Side-chain recognition between a nanobody and a Nonomuraea subtilisin inhibitor domain protein

The target is a subtilisin inhibitor domain-containing protein from Nonomuraea, possibly represented here by a single domain.

Target sequence: MRTVDAQPTSTSTPTPTPTPSLAGPGTVCGEAEAANGSPAAVAVARGRADCAEALRVLRTYYRPKTAKQGSAGVATVAGWECASNSAAESMRTGRLTSCRKDGVTIVADVIP

Starting nanobody: EVQLVESGGGLVQPGGSLRLSCAASGRTSRIKEMGWFRQAPGKGRELVASIDVGSGSTYYPDSVEGRFTISRDNAKRMVYLQMNSLRAEDTAVYYCAAIKMLSKYNMEFYWGQGTQVTVSS

Structure prediction before any mutation:
């Protein structure tokens, strides 16, 4: 039985191919927190996006220092145009915030 | 903070009626929207009714419209779900939910513990 030999360290470890694959619709990238610490799920809703970028954009959007305008809290974050839903829309959809860039949509959704 | 406690679930025959209640307590100022969700075994949680606390505007998905009615008693900090013409597919755990505005651009969802509704002959 050859289940486990010594850990080969080494020369057999190829350089990992960088695989920054874009995530498609339905992918949950991680969490962002509103200023009060309530978590929201960051996900790709349309198109393809880099999850690390999606997380940075929505985490930045929720910082108190990020300037937001109007009742929908519109802000441009790293080239993404972000806006928040009303309470009624958030209740109906479970979606708190959407950000759009070049036909791609990333979102922050409620976690039940 | 906000605590939501559901009651009124139970066993009911098809075609029957049941009224769910949700008591809200704690820091309930700035709640803007309340609603009822349900979750059947092996399925996701779905909205079945919501009400805007200020305007009283309501929303129902097609699956329950005409059969379910949400209402609110502001003085008692209560939200109700009247469920009529119940069907087997309405069997689920029903959850009360509330959205509180923590600041101009921040909302927080609150959930109750759930109450079981079983529609069975």
């Amino acid at each position: 039985m050859r289940t486990v030999d010594a850990q080969p360290t080494s020369t057999s470890t190829p350089t990992p191919t960088p695989t920054p694959s874009l995530a498609g619709p339905g992918t949950v990238c991680g969490e962002a927190e509103a200023a009060n610490g309530s978590p929201a799920a960051v996900a790709v809703a349309r198109g393809r996006a880099d999850c690390a970028e999606a997380l940075r954009v929505l985490r930045t959007y929720y910082r108190p220092k990020t300037a937001k305008q109007g009742s929908a809290g519109v802000a441009t974050v790293a080239g993404w145009e972000c806006a928040s839903n009303s309470a009624a829309e958030s209740m109906r959809t479970g979606r708190l915030t959407s950000c759009r860039k070049d036909g791609v949509t990333i979102v922050a959704d409620v976690i039940p | 903070e906000v605590q939501l406690v559901e009651s009124g679930g139970g066993l009911v025959q098809p075609g029957g009626s049941l009224r769910l209640s949700c008591a809200a307590s704690g820091r309930t100022s700035r709640i803007k929207e309340m609603g009822w969700f349900r979750q059947a075994p092996g399925k996701g949680r779905e909205l079945v009714a919501s009400i805007d606390v200020g305007s009283g505007s309501t929303y129902y998905p097609d699956s329950v419209e005409g059969r379910f009615t949400i209402s609110r008693d502001n003085a008692k900090r209560m939200v109700y779900l009247q469920m009529n013409s119940l069907r087997a597919e309405d069997t689920a755990v029903y959850y009360c939910a509330a959205i509180k505005m923590l600041s101009k651009y921040n909302m927080e969802f609150y959930w109750g513990q759930g109450t079981q509704v079983t529609v069975s002959s």

The site comprises a target helix bearing Ala87, Ala88, Ser90, Met91 and Arg92, strand residues Ser84 and Leu96, and loops around Asn36, Lys68 to Gly73, and Val110 to Pro112. The nanobody meets the helix with its framework and binding loops (CDRs), while CDR3 also reaches the target's loops. Numbering is sequential along each chain and follows no antibody scheme. Every structure here is computed, and every outcome is inferred from those structures rather than measured.

1. Binder Glu33 to Gln in CDR1, with Asn106 to Tyr in CDR3, is predicted to improve binding. Gln33 keeps the same helix contacts. Asn106 touches only target Ala34, whereas tyrosine also lies against Ala35 and Asn36 and hydrogen-bonds to their backbone. Its reach plausibly helps, although removing the charge at 33 may also matter. This mutant becomes the working design.

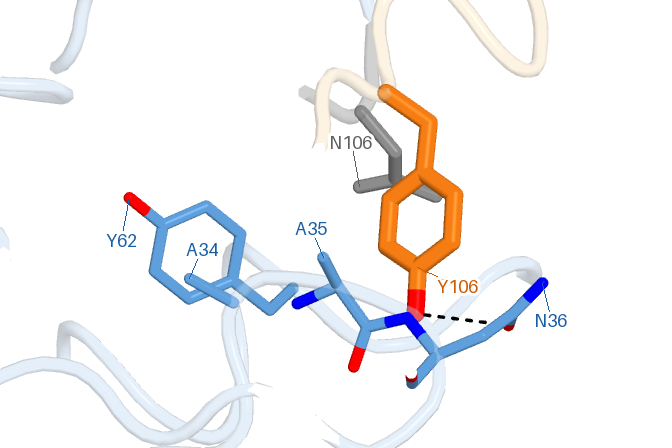
Asn106 to Tyr beside target Ala34, Ala35, Asn36 and Tyr62, with the old side chain gray, the new orange and the target's residues blue. Here and below, any dashes link polar atoms that lie close in one sampled model; only those that persist from model to model count as bonds in the text.

2. Ser29 to Asp in CDR1 is predicted to be neutral. Neither side chain holds a contact with the target, so the new charge presumably has little to act on. The working design is unchanged.

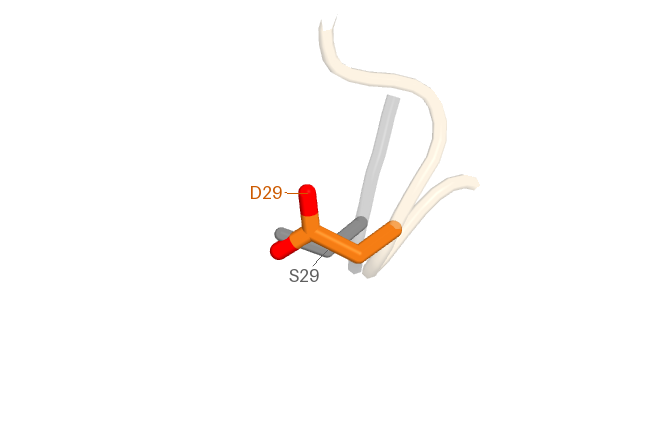
Ser29 to Asp, with no target residue near enough to draw.

3. Gly35 to Arg in CDR1 ranks far worse and is discarded. The glycine just grazes target Met91, and the mutant cannot be placed reliably on the target. There is probably no room for a long, charged side chain so near the helix.

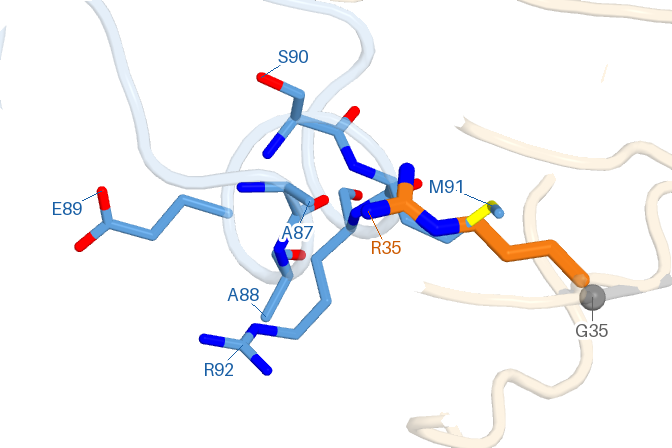
Gly35 to Arg, overlaid on the earlier pose, beside target Ala87 to Arg92.

4. With Tyr105 to Trp in CDR3, the design ranks about the same. Tryptophan loses packing against target Gly70 but keeps the hydrogen bond to its backbone and the contacts with Lys68 and Gly73. Either aromatic ring seems to suit this glycine-rich loop, and tyrosine stays.

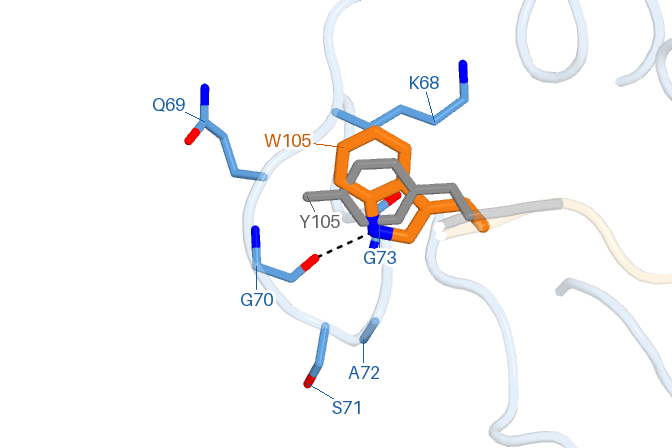
Tyr105 to Trp along target Lys68 to Gly73.

5. Combining Ala98 to Gly, Tyr105 to Met and Tyr106 to Ile in CDR3 is predicted to be deleterious. Position 98 remains marginal to the interface. Met105 shifts to target Ser71, Ala72 and Gly73, while Ile106 only brushes target Ala35. Both tyrosines' hydrogen bonds to the target backbone disappear, a likely cost, though no substitution is tested alone. None is kept.

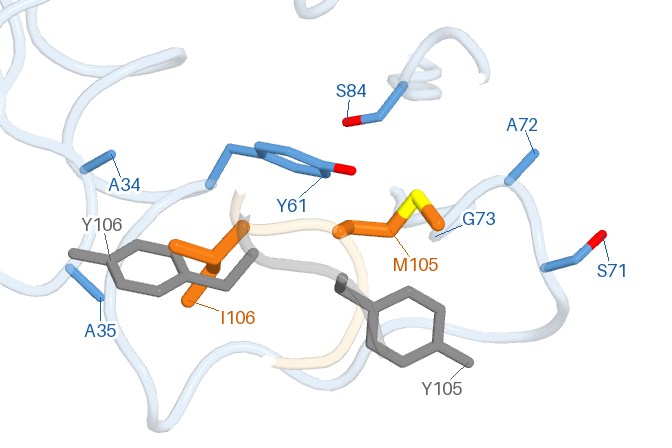
Tyr105 to Met and Tyr106 to Ile near target Ala34, Ala35 and Ser71 to Gly73.

6. The CDR3 mutant Phe109 to Val is expected to be a weaker binder. Phenylalanine spans target Ser90, Leu96 and Val110, but valine reaches only the last. It appears too short for this largely nonpolar patch, and phenylalanine remains.

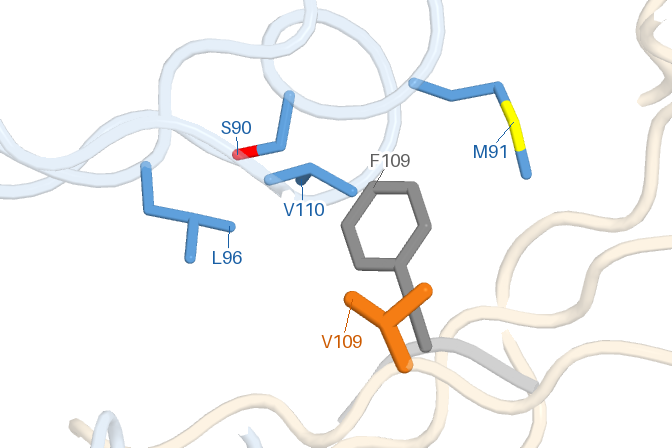
Phe109 to Val beside target Ser90, Met91, Leu96 and Val110.

7. Ser50 to Thr in CDR2, with Tyr106 to Gln, ranks worse and is set aside. Thr50 gains contact with target Met91 as binder Leu47 loses it. Gln106 touches only target Ala35 and makes neither of tyrosine's hydrogen bonds, which may account for the decline, although Thr50 could contribute.

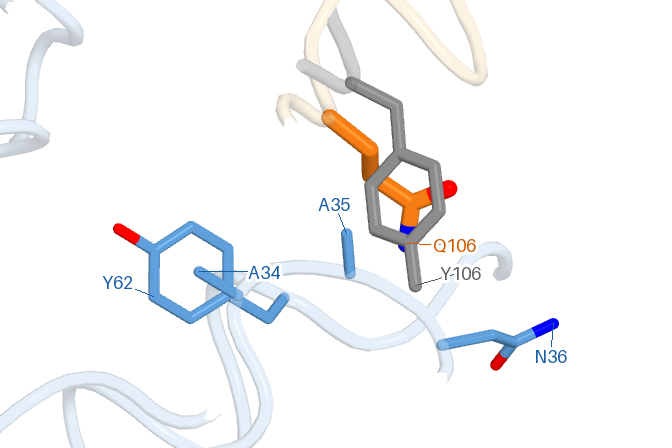
Tyr106 to Gln near target Ala34, Ala35, Asn36 and Tyr62.

8. Met34 to Val in CDR1, with Leu102 to Ile and Glu108 to Ala in CDR3, is predicted to be beneficial. Position 34 hardly meets the target either way, Ile102 eases off target Asn36, and Ala108 gives up a hydrogen bond to target Ser38. Binder Tyr106 gains packing against target Tyr62, but the substituted residues' own contacts do not explain the improvement. All three enter the working design.

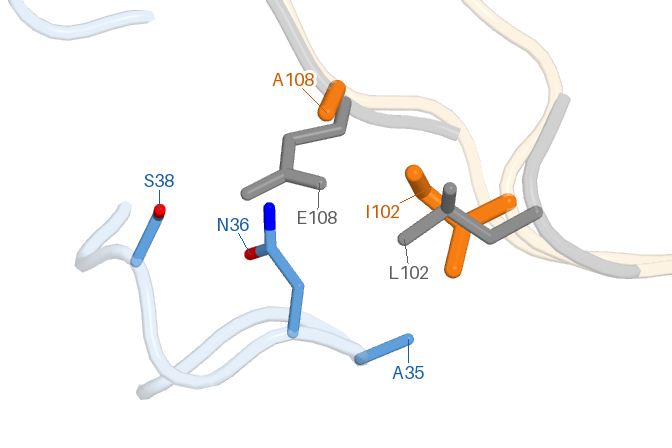
Glu108 to Ala and Leu102 to Ile near target Ala35, Asn36 and Ser38.

9. Pairing Tyr59 to Phe in CDR2 with Phe109 to Leu is predicted to impair binding. Either ring at 59 rests on target Arg92. Phe109 now covers target Ser90, Met91, Leu96 and Val110, while leucine retains only Val110. The resemblance to the valine mutant points to position 109 as the likelier cause. Neither substitution is kept.

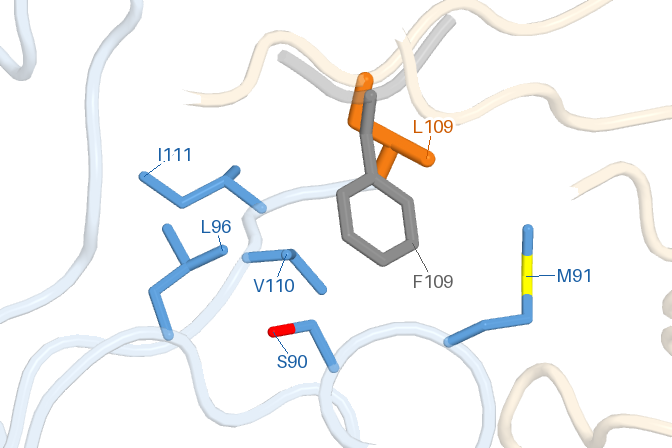
Phe109 to Leu beside target Ser90, Met91, Leu96 and Val110.

10. Together, Lys32 to Arg in CDR1, Ser50 to Thr and Tyr105 to Arg rank far worse and are dropped. Position 32 stays peripheral, and Thr50 again replaces binder Leu47 against target Met91. Arg105 still meets target Lys68 and Gly73 but loses the hydrogen bond to Gly70, and binder Tyr106 leaves target Tyr62. Removing the ring at 105 may unsettle its neighbor.

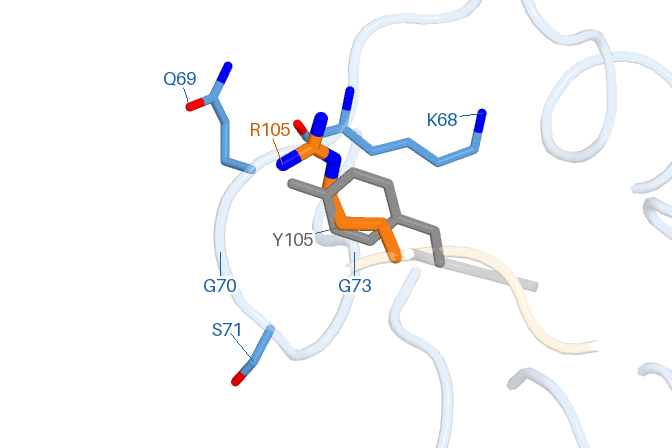
Tyr105 to Arg near target Lys68, Gly70 and Gly73.

11. Ala108 to His is predicted to leave binding about the same. Alanine scarcely reaches target Asn36, whereas histidine hydrogen-bonds to it and touches Ser38. The added contacts may merely repay the cost of taking polar groups out of water. Alanine stays.

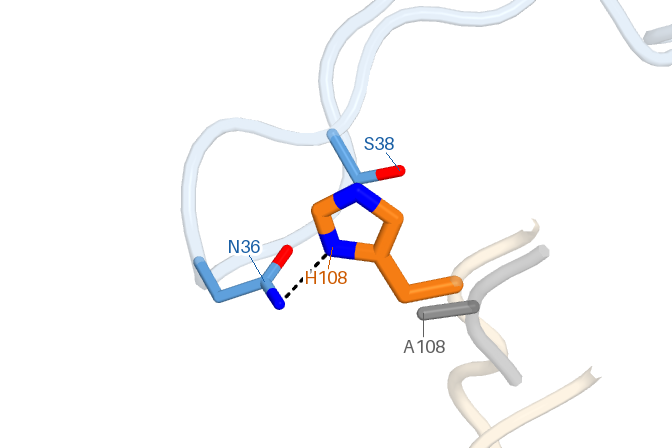
Ala108 to His beside target Asn36 and Ser38.

12. The CDR3 mutant carrying Met107 to Gln and Phe109 to Lys is expected to be a far weaker binder. In the working design, Met107 lies on target Ser86, Ala87 and Ser90, and Phe109 covers the nonpolar patch. The mutant yields no dependable complex, plausibly because polar and charged groups are costly to bury here, and it is discarded.

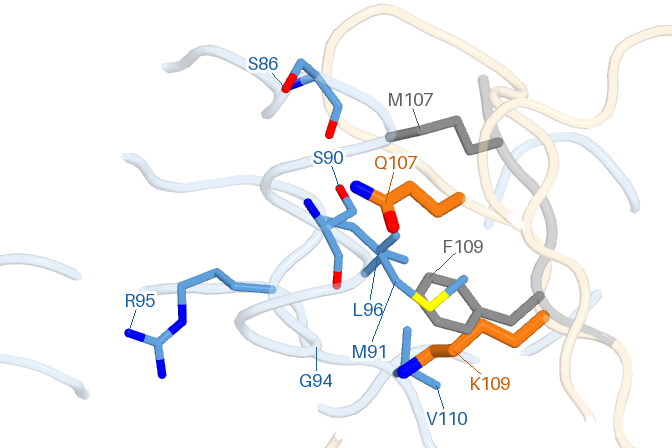
Met107 to Gln and Phe109 to Lys, overlaid on the earlier pose, near target Ser86, Ser90, Met91, Leu96 and Val110.

13. Phe109 to Met ranks better and is adopted. Methionine gives up target Ser90 and Leu96 but keeps Met91 and Val110, and its backbone hydrogen-bonds to target Asn36. Binder Tyr105 trades its bond to target Gly70 for one from its own backbone to target Ser84, while binder Met107 loses some packing. A flexible, unbranched chain may let CDR3 resettle while reaching target Met91, which valine and leucine miss.

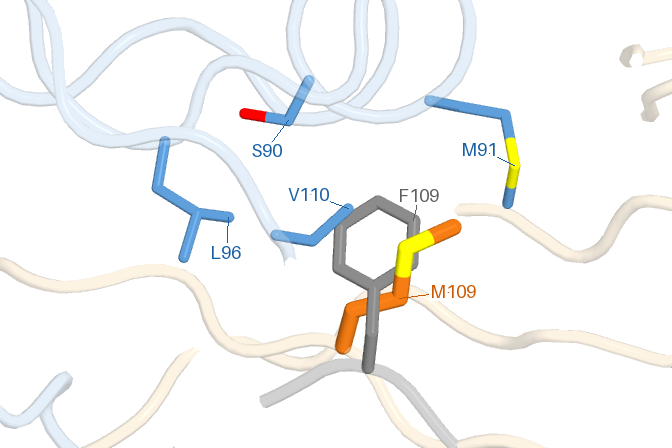
Phe109 to Met beside target Ser90, Met91, Leu96 and Val110.

14. Tyr105 to Arg with Ala108 to Leu is predicted to be strongly deleterious. Leu108 spreads from target Asn36 onto Ala34 and Ala35. Arg105 bonds to the backbone of target Lys68 and Gly73 but loses Ser84, and binder Tyr106 parts from target Tyr61. Arginine again seems to disturb its neighbor, though its effect is not isolated. The working design stands.

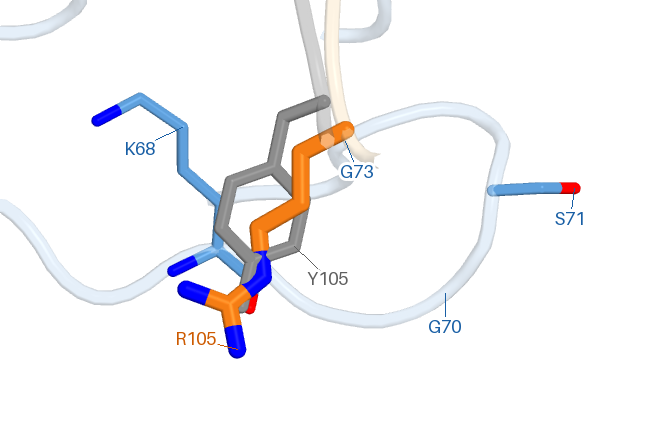
Tyr105 to Arg near target Lys68, Gly70, Ser71 and Gly73.

15. A mutant with Tyr105 to Val and Tyr110 to His, both in CDR3, ranks far worse and is not kept. Val105 touches target Tyr61, Lys68, Gly73 and Ser84 without the hydrogen bond to Ser84, and binder Tyr106 again loses Tyr61. His110 only skims target Asn36, where tyrosine packs. Losing either tyrosine could be responsible.

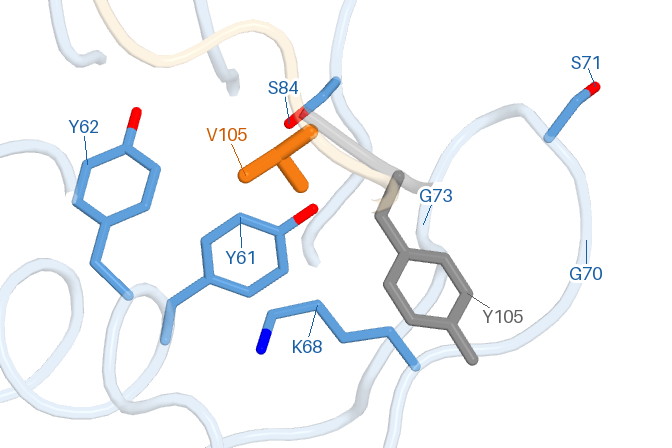
Tyr105 to Val among target Tyr61, Lys68, Gly73 and Ser84.

16. Ser50 to Tyr is predicted to improve binding. Serine hardly reaches target Met91, whereas the ring lies against both Met91 and Arg92. This coverage of two long side chains apparently outweighs the contacts that binder Gln33 and Tyr59 lose with them. Tyr50 joins the working design.

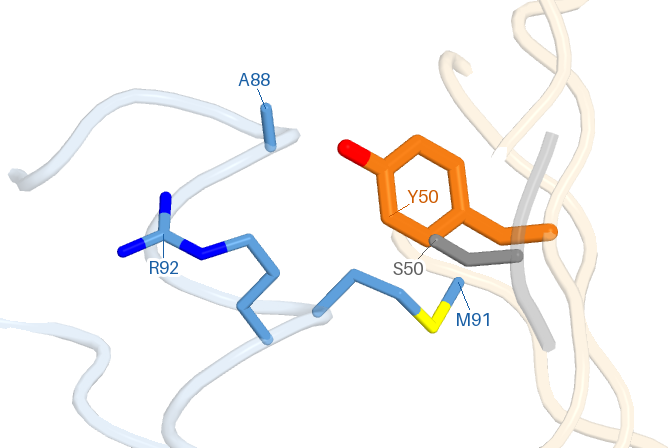
Ser50 to Tyr beside target Ala88, Met91 and Arg92.

17. Binder Val34 to Ile with Tyr110 to Leu is predicted to impair binding greatly. Position 34 remains almost out of contact. Leu110 loses target Asn36, and binder Met109 loses its backbone hydrogen bond to that residue, suggesting that the tyrosine steadies this end of CDR3. A new bond from binder Tyr50 to target Arg92 does not compensate, and neither substitution is kept.

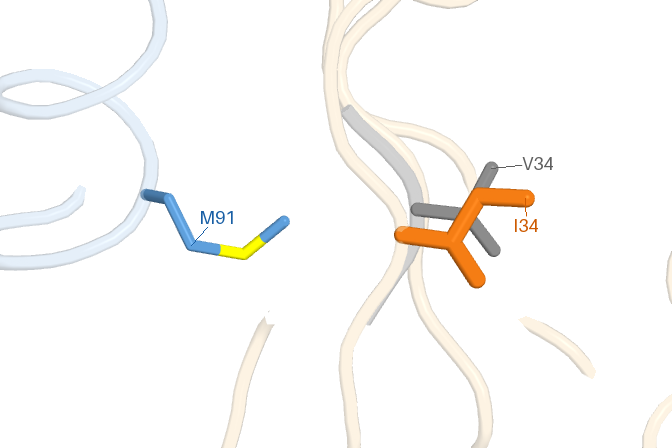
Val34 to Ile near target Met91.

The best design overall is mutant 16, which ranks far better than the start and has a confidently predicted interface. It carries Glu33 to Gln, Met34 to Val, Ser50 to Tyr, Leu102 to Ile, Asn106 to Tyr, Glu108 to Ala and Phe109 to Met.

Final nanobody: EVQLVESGGGLVQPGGSLRLSCAASGRTSRIKQVGWFRQAPGKGRELVAYIDVGSGSTYYPDSVEGRFTISRDNAKRMVYLQMNSLRAEDTAVYYCAAIKMISKYYMAMYWGQGTQVTVSS

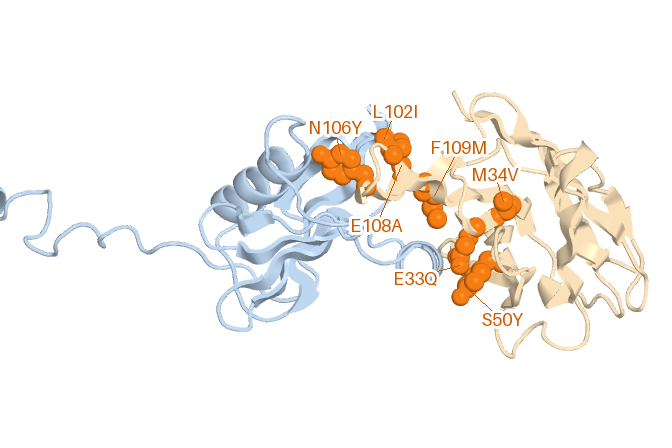
The final complex, with the target pale blue, the binder pale orange and side chains that differ from the start as orange spheres.

The predictions favor a largely nonpolar enclosure for target Met91, built from binder Phe37, Leu47, Tyr50, Ile99 and Met109. Tyrosine at 50 and flexible methionine at 109 have the clearest support, since each ranks better as a lone substitution. Against the target's loops they favor large aromatic side chains: tyrosine or tryptophan at 105 for target Lys68 and Gly73, tyrosine at 106 for packing and hydrogen bonds around target Tyr61 and Lys68, and tyrosine at 110 for target Asn36. These preferences rest mostly on combined substitutions.

In the binder, the predictions disfavor arginine in place of Gly35, branched aliphatic residues at 109, polar or charged replacements at 107 and 109 together, and loss of the large rings at 105, 106 and 110. Side chains that cover the helix and lie along the loops appear to count for more than an extra hydrogen bond alone.